# Editing a nanobody against a bacterial cupin

The starting design was a nanobody that sat with all three CDR loops against strands and loops of its target, a cupin from Alphaproteobacteria.

Target sequence, possibly one domain of the protein: MDFENITGVAKMAKTIDIEGEVSQMKFLEGRNRFSDTTGVFARLGEYRGDSMISAGGFSGTSQWERHPNGDEIVQIIKGSTKVILLTEDGPEEHNLNAGMFIIVPQNTWHQFNAPDGVTLMTTTPQPTEHIEEEFPPEEK

Starting nanobody: QVQLVESGGALVQPGGSLRLSCAASGFKGKLLYVRWYRQAPGKEREWVAGMHVILGETSYEDSVKGRFTISRDDARNTVYLQMNSLKPEDTAVYYCNVVQRREYWGQGTQVTVSS

The two are predicted to dock like this:
């Protein structure tokens, strides 16, 4: 779906069927830091001109990622996941299941682990930095 | 502050066993990864075994699979490497490596396997 508005026209509100959109995407089983996520996440809309609302499902463990331009909302639609935030004092674990969300602070490396599978929706300030390496580089 | 103290290195005959320990102290909060490396004379330091502390996942270099076991005692914040069926090619200085936000290295403990 194209996120750009027609020049000079105010945005119109649209109702998004999250489950309907996600049902058209691939569910990524056995995700690891090398997995190709092409076709896994539906792009649902733009928020505030700088953020993408996306949703998708997977099992396994994601790459480490962070969002240098703002906080991220991560909402759990179905299933469960651990979210590991890498803080100055080391890793911080958060266990989330359907009906819960977390606000991941700006520029904080985080990783998802969902051995039993998760479907989540994110509101993510662009761009995303992510790495294939086992753990993120030290800051300064 | 932060300290990693390795112990357990010794001279042992081929086929023998050793258990290396790495006592980690001064860390604030949980560790992310614990790993063992080794460096034989004239060679580059090489990864031997690792554990994702949060997830409990372990991995091993091919030449040590089935002979070496990495483990951790959460209460004592101590990392172990159980080495069985030792071979002369296992002779090296063994280093503990810990990741929290950054990497930390121990000073190493000498393992010598000689007939």
């Amino acid at each position: 779906m194209d996120f750009e508005n027609i020049t000079g026209v105010a945005k119109m509100a649209k109702t998004i069927d999250i489950e309907g959109e996600v049902s058209q995407m691939k569910f990524l089983e056995g995700r690891n830091r090398f997995s190709d996520t092409t076709g896994v996440f539906a792009r649902l809309g733009e928020y505030r001109g700088d953020s993408m609302i996306s949703a998708g499902g997977f099992s396994g463990t994601s790459q480490w990622e962070r969002h240098p331009n703002g906080d991220e909302i991560v909402q759990i639609i179905k299933g469960s996941t651990k979210v590991i935030l890498l803080t100055e004092d080391g890793p911080e674990e958060h266990n989330l299941n359907a009906g819960m969300f977390i606000i991941v602070p700006q520029n904080t490396w985080h990783q998802f682990n969902a051995p039993d599978g998760v479907t989540l929706m994110t509101t993510t300030p662009q761009p995303t930095e992510h790495i294939e390496e086992e753990f993120p580089p030290e800051e300064k | 502050q932060v300290q990693l103290v390795e112990s357990g290195g010794a001279l042992v005959q081929p086929g023998g066993s050793l258990r290396l320990s790495c006592a980690a102290s001064g860390f604030k909060g949980k560790l992310l990864y614990v790993r063992w490396y080794r460096q034989a004379p004239g060679k580059e330091r090489e990864w031997v075994a690792g554990m994702h502390v949060i997830l409990g996942e372990t991995s091993y270099e091919d030449s040590v699979k089935g002979r070496f076991t990495i483990s951790r005692d959460d209460a004592r914040n101590t990392v172990y490497l159980q080495m069985n069926s030792l071979k002369p090619e296992d002779t090296a200085v063994y280093y503990c490596n810990v990741v929290q936000r950054r990497e930390y290295w121990g000073q190493g403990t000498q393992v010598t396997v000689s007939s």

Every structure and outcome here was computed, and none was confirmed by experiment. Numbering runs sequentially along each chain, without an antibody scheme.

In CDR1, K30 formed a salt bridge with target E93, L32 lay against target W64 and P91, and Y33 and R35 met target E134 and F135. In CDR2, I54 and L55 covered the strand carrying target K82 and I84. CDR3 reached target L86, D89, G90, F135 and E138.

Each mutant carried edits to the nanobody and was compared with the incumbent, the best design up to that point.

## 1. I54F, E57N and R101Y

With I54F, E57N and R101Y together, the nanobody was expected to be a weaker binder. I54 had rested on target K82, I84, P91 and E93, E57 had grazed target T61, and R101 had leaned on target L86. The mutant could not be placed reliably, and no single edit could be blamed. The starting design stayed.

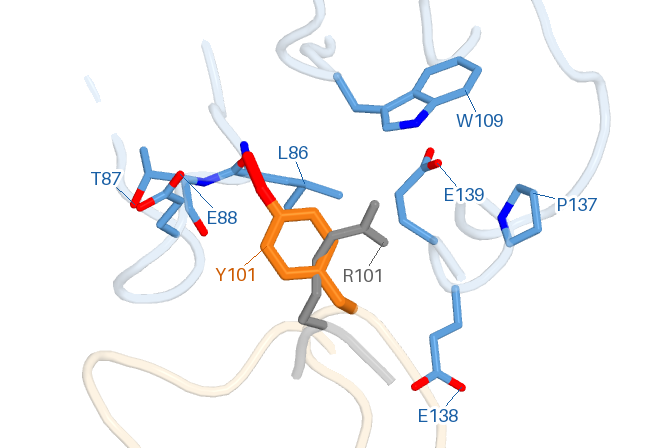
R101Y, with the old side chain in gray, the new in orange, and target residues including L86, E88 and E139 in blue. These views use one predicted model apiece and draw its polar contacts as dashes; the text follows the consensus of the predictions, so the two can differ.

## 2. Y33W

Y33W was expected to give a stronger binder, and it became the incumbent. The tyrosine had touched target E134 and F135 and hydrogen-bonded to the E134 backbone. In this model, tryptophan kept only the packing against E134, so the contacts did not explain the gain.

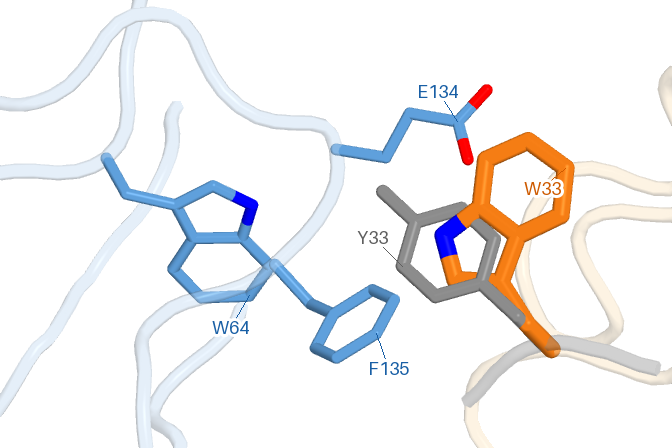
Y33W beside target W64, E134 and F135.

## 3. I54M

The I54M mutant was expected to be a far weaker binder and was dropped. Isoleucine had sat among target K82, I84, P91 and E93, whereas methionine left the binding arrangement uncertain. Both are hydrophobic, so shape may have mattered: this patch perhaps suited a compact, branched side chain better than a long, flexible one.

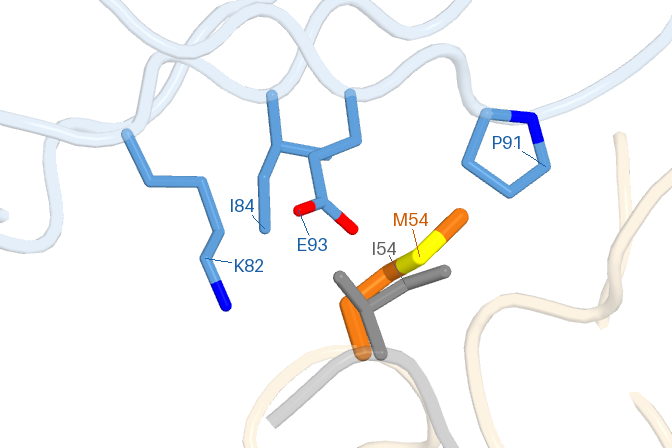
I54M among target K82, I84, P91 and E93.

## 4. L55I

Next door, L55I yielded what was expected to be a stronger binder, and it was carried forward. Isoleucine kept leucine's contacts with target I84 and N113 but gave up K82. Elsewhere, hydrogen bonds appeared from binder H52 to target Q111 and from binder R101 to the backbone of target P136. Moving the side chain's branch point may have let the wider interface settle better.

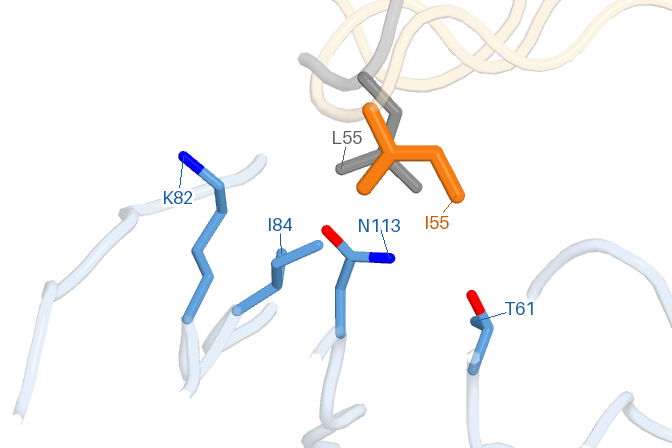
L55I with target T61, K82, I84 and N113.

## 5. L31F

After L31F, predicted binding was about the same, and the incumbent stayed. Leucine and phenylalanine both only brushed target P91, so the ring apparently found little extra surface to cover. Binder Q100 lost its contact with target G90 at no evident cost.

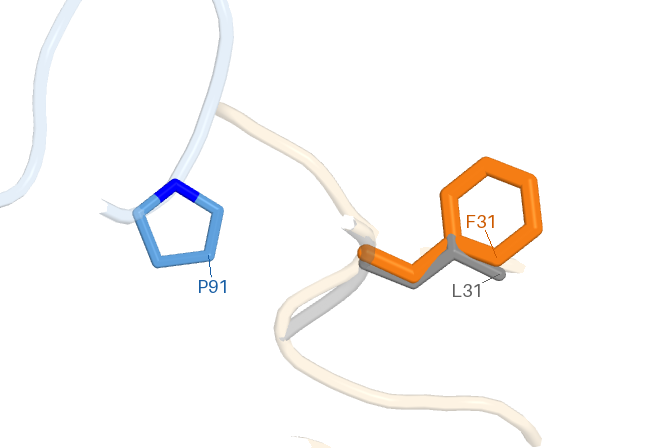
L31F near target P91.

## 6. R101E

A far weaker binder was expected from R101E, which was rejected. Arginine had lain against target L86 and hydrogen-bonded to the backbone of P136 and P137, while glutamate merely skimmed target T87 and E88. Glutamate cannot donate hydrogen bonds to backbone carbonyls, and its charge was probably unwelcome near target E88, E138 and E139.

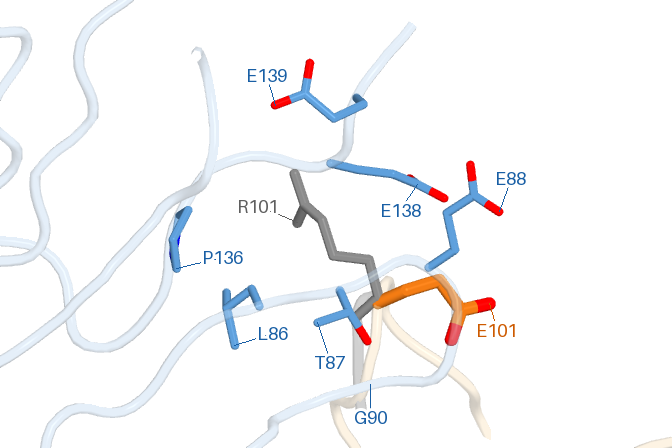
R101E with target residues including L86, E88, P136 and E139.

## 7. L31I

With L31I, the design was expected to be a weaker binder, so leucine remained. Both side chains made only glancing contact with target P91, which left the decline unexplained.

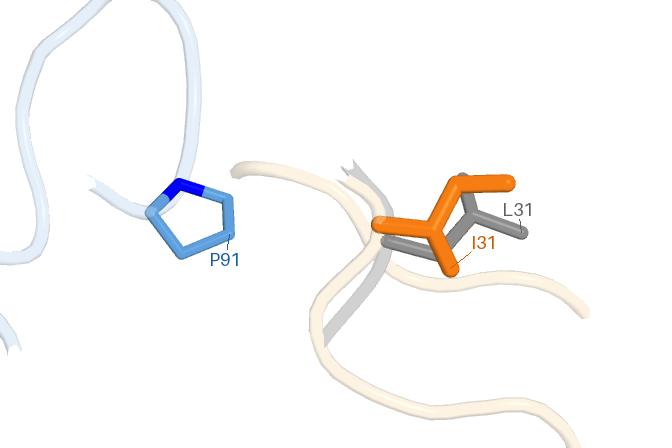
L31I near target P91.

## 8. E103N

E103N was expected to make a weaker binder and was set aside. Glutamate had rested against target F135. Asparagine lost that contact, although its backbone hydrogen-bonded to target E138, and binder R101 lost its bond to target P136. The shorter side chain may have lacked the reach to cover the aromatic ring.

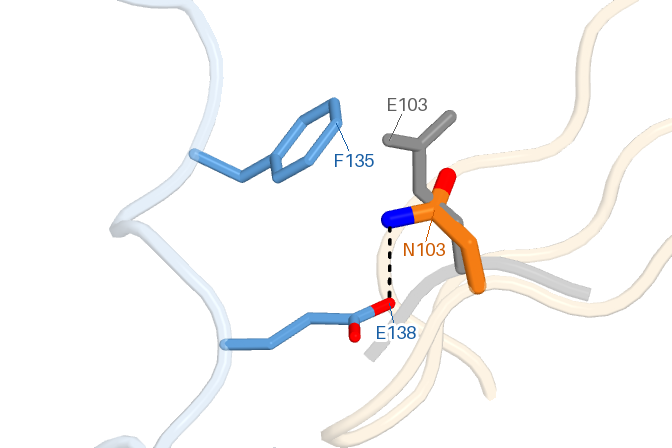
E103N with target F135 and E138.

## 9. R101Q

For R101Q, the expectation was a weaker binder, and arginine stayed. Glutamine lay at the fringe of target T87, E88 and G90, without arginine's hold on L86, P136 and P137. Since even a neutral replacement fell short, arginine probably offered more than freedom from repulsion: its length, positive charge and hydrogen-bond donors could all have helped.

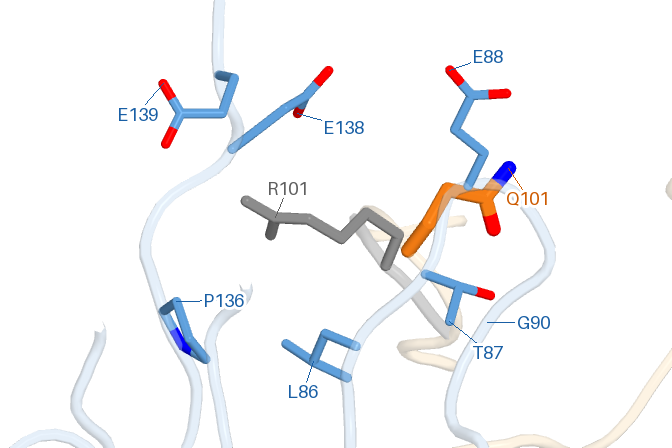
R101Q with target residues including L86, T87, E88 and P136.

## 10. L31F, W33L and E103Q

The mutant combining L31F, W33L and E103Q was expected to be a stronger binder, and all three edits entered the incumbent. F31 still only grazed target P91. In the outgoing incumbent, W33 had contacted target E134 and F135 and had regained the hydrogen bond to the E134 backbone; leucine kept the packing without the bond. Q103, as long as the glutamate it replaced, stayed on target F135, while binder Q100 let go of target D89 and G90.

These contacts offered no clear reason for the gain. Removing a negative charge near an acidic loop may have helped, but the credit could not be divided among the edits.

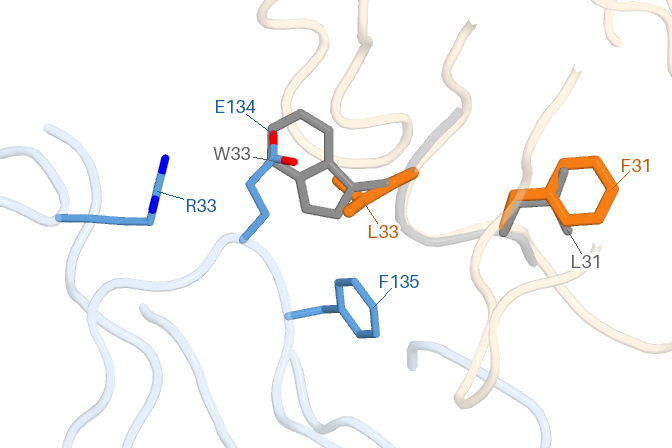
W33L and L31F, shown with the target's R33, E134 and F135.

## 11. L32Y

L32Y produced a mutant expected to be a far weaker binder, and it was discarded. Leucine had nestled against target W64 and P91. Tyrosine kept both, reached target F135, and added hydrogen bonds to W64, Q111 and the E134 backbone. Meanwhile, binder R101 lost its bond to target P136. Despite the added contacts, the larger ring may have pushed the interface out of its preferred fit.

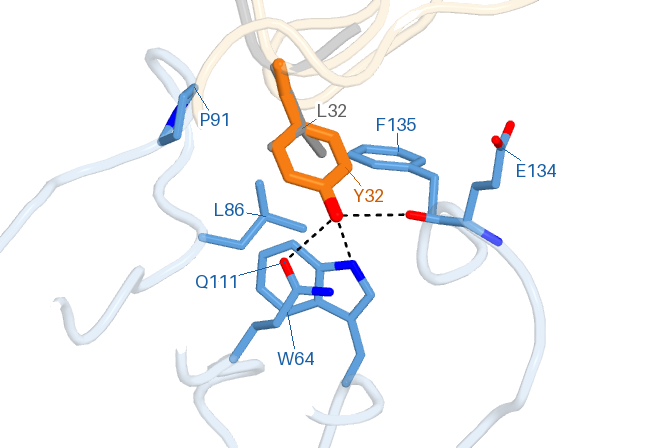
L32Y amid target residues including W64, P91, Q111 and F135.

## 12. S59N

The S59N mutant was expected to bind about as well as the incumbent and was not adopted. Neither serine nor asparagine made lasting contact with the target, consistent with a position outside the interface.

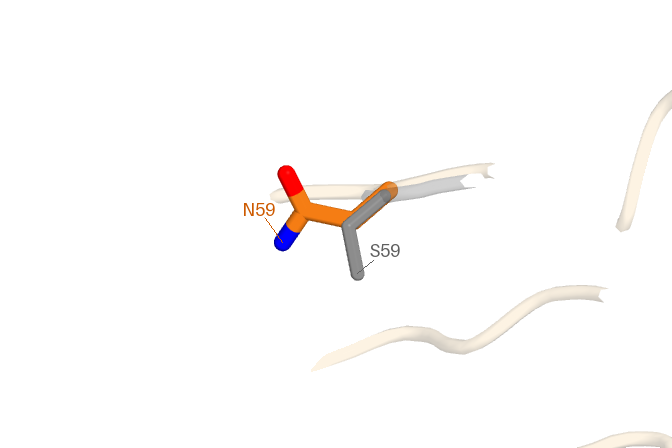
S59N, with no target residue near enough to draw.

## 13. V99S

V99S was expected to leave a weaker binder, so valine was retained. Serine still touched target F135, and new contacts linked binder L32 to that ring and the backbone of binder Q103 to target E138. However, binder R101 lost its bond to target P136, and binder R102 its salt bridge to target E138. A small polar side chain was probably a poorer partner for the ring and a poorer support for CDR3.

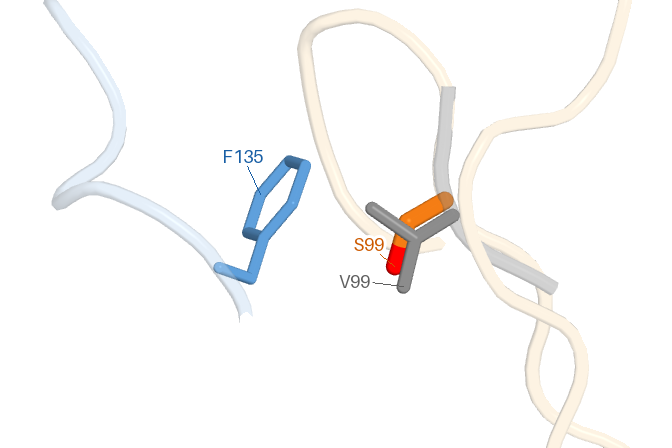
V99S beside target F135.

## 14. H52N

With H52N, a stronger binder was expected, and this mutant took over as the incumbent. Histidine had hydrogen-bonded to target Q111, whereas asparagine had no persistent partner on the target. Binder I54 exchanged its packing against target K82 for a hydrogen bond from its own backbone, and binder Q100 recovered its packing and hydrogen bond with target D89. The benefit was plausibly indirect, with the smaller residue letting the loops reseat.

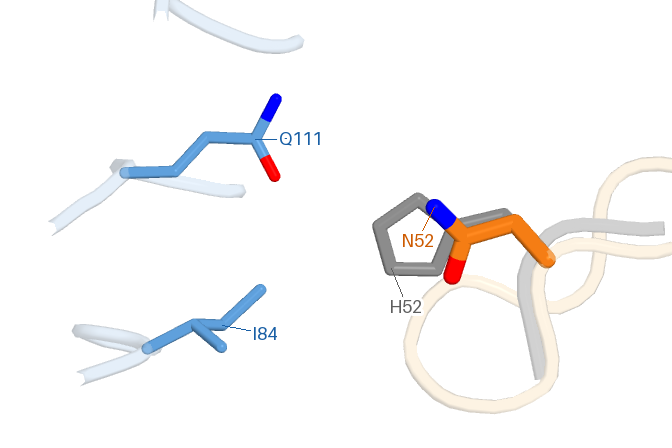
H52N near target I84 and Q111.

## 15. L33Y

L33Y, a return to the starting residue, was expected to give a weaker binder and was not kept. Tyrosine covered target E134 and F135 as leucine had, and restored the hydrogen bond to the E134 backbone. Binder R35 gained contact with target F135, but binder R101 no longer lay against target P136. Tyrosine had now trailed both tryptophan and leucine, suggesting that hydrophobic fit mattered more here than that bond.

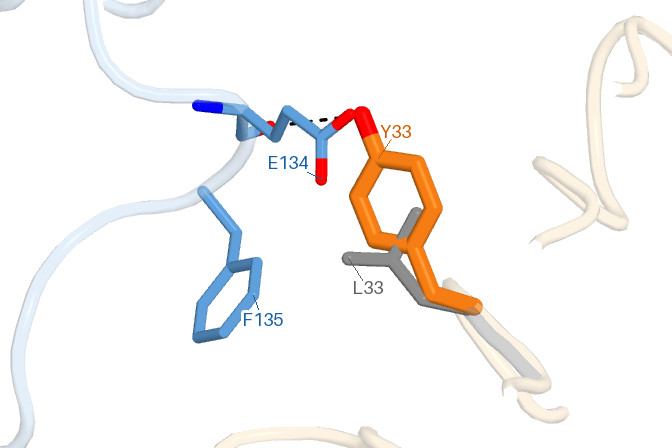
L33Y beside target E134 and F135.

## 16. L32W

The nanobody carrying L32W was expected to be a far weaker binder, and the incumbent held. Leucine had fitted against target W64 and P91, but tryptophan yielded no trustworthy placement from which to read contacts. Together with the tyrosine result, this suggested too little room for a large aromatic side chain.

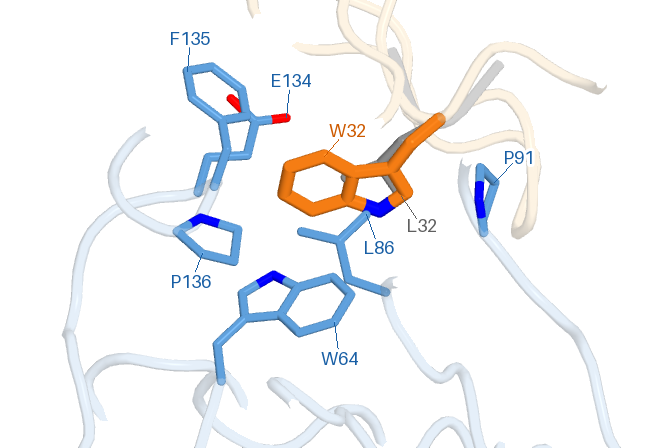
L32W with target residues including W64, L86, P91 and F135.

## What the predictions favored

The best design overall was mutant 14, expected to be a far stronger binder than the start. It differed from the start by L31F, Y33L, H52N, L55I and E103Q.

Final nanobody: QVQLVESGGALVQPGGSLRLSCAASGFKGKFLLVRWYRQAPGKEREWVAGMNVIIGETSYEDSVKGRFTISRDDARNTVYLQMNSLKPEDTAVYYCNVVQRRQYWGQGTQVTVSS

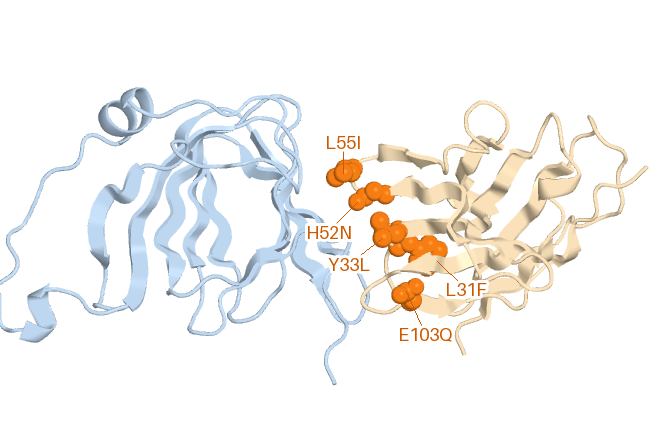
The whole final complex, with the target in pale blue, the binder in pale orange, and side chains that differ from the start as orange spheres.

The predictions favored medium-sized, branched hydrophobic side chains across CDR1 and CDR2: L32 against target W64 and P91, L33 against target E134 and F135, I54 against target I84, P91 and E93, and I55 against target N113. At binder position 52, they preferred asparagine to histidine. Target F135 was also covered by binder V99 and Q103, where nonpolar character and sufficient length, respectively, seemed useful.

The target's acidic residues were met by positive ones. In the final model, binder K30, R35, R101 and R102 formed salt bridges with target E93, E134, E139 and E88, respectively. Of those binder positions only 101 was varied, and it favored arginine, which also reached the backbone of target P136 and P137.

The things to avoid, by these predictions, were large aromatics at binder position 32, methionine at 54 and an acid at 101. Smaller penalties came with isoleucine at 31, tyrosine at 33, serine at 99, glutamine at 101 and asparagine at 103. Extra hydrogen bonds were no guarantee of improvement, and the favored design combined compact hydrophobic packing with an arginine at 101 that kept its hold on the target's backbone.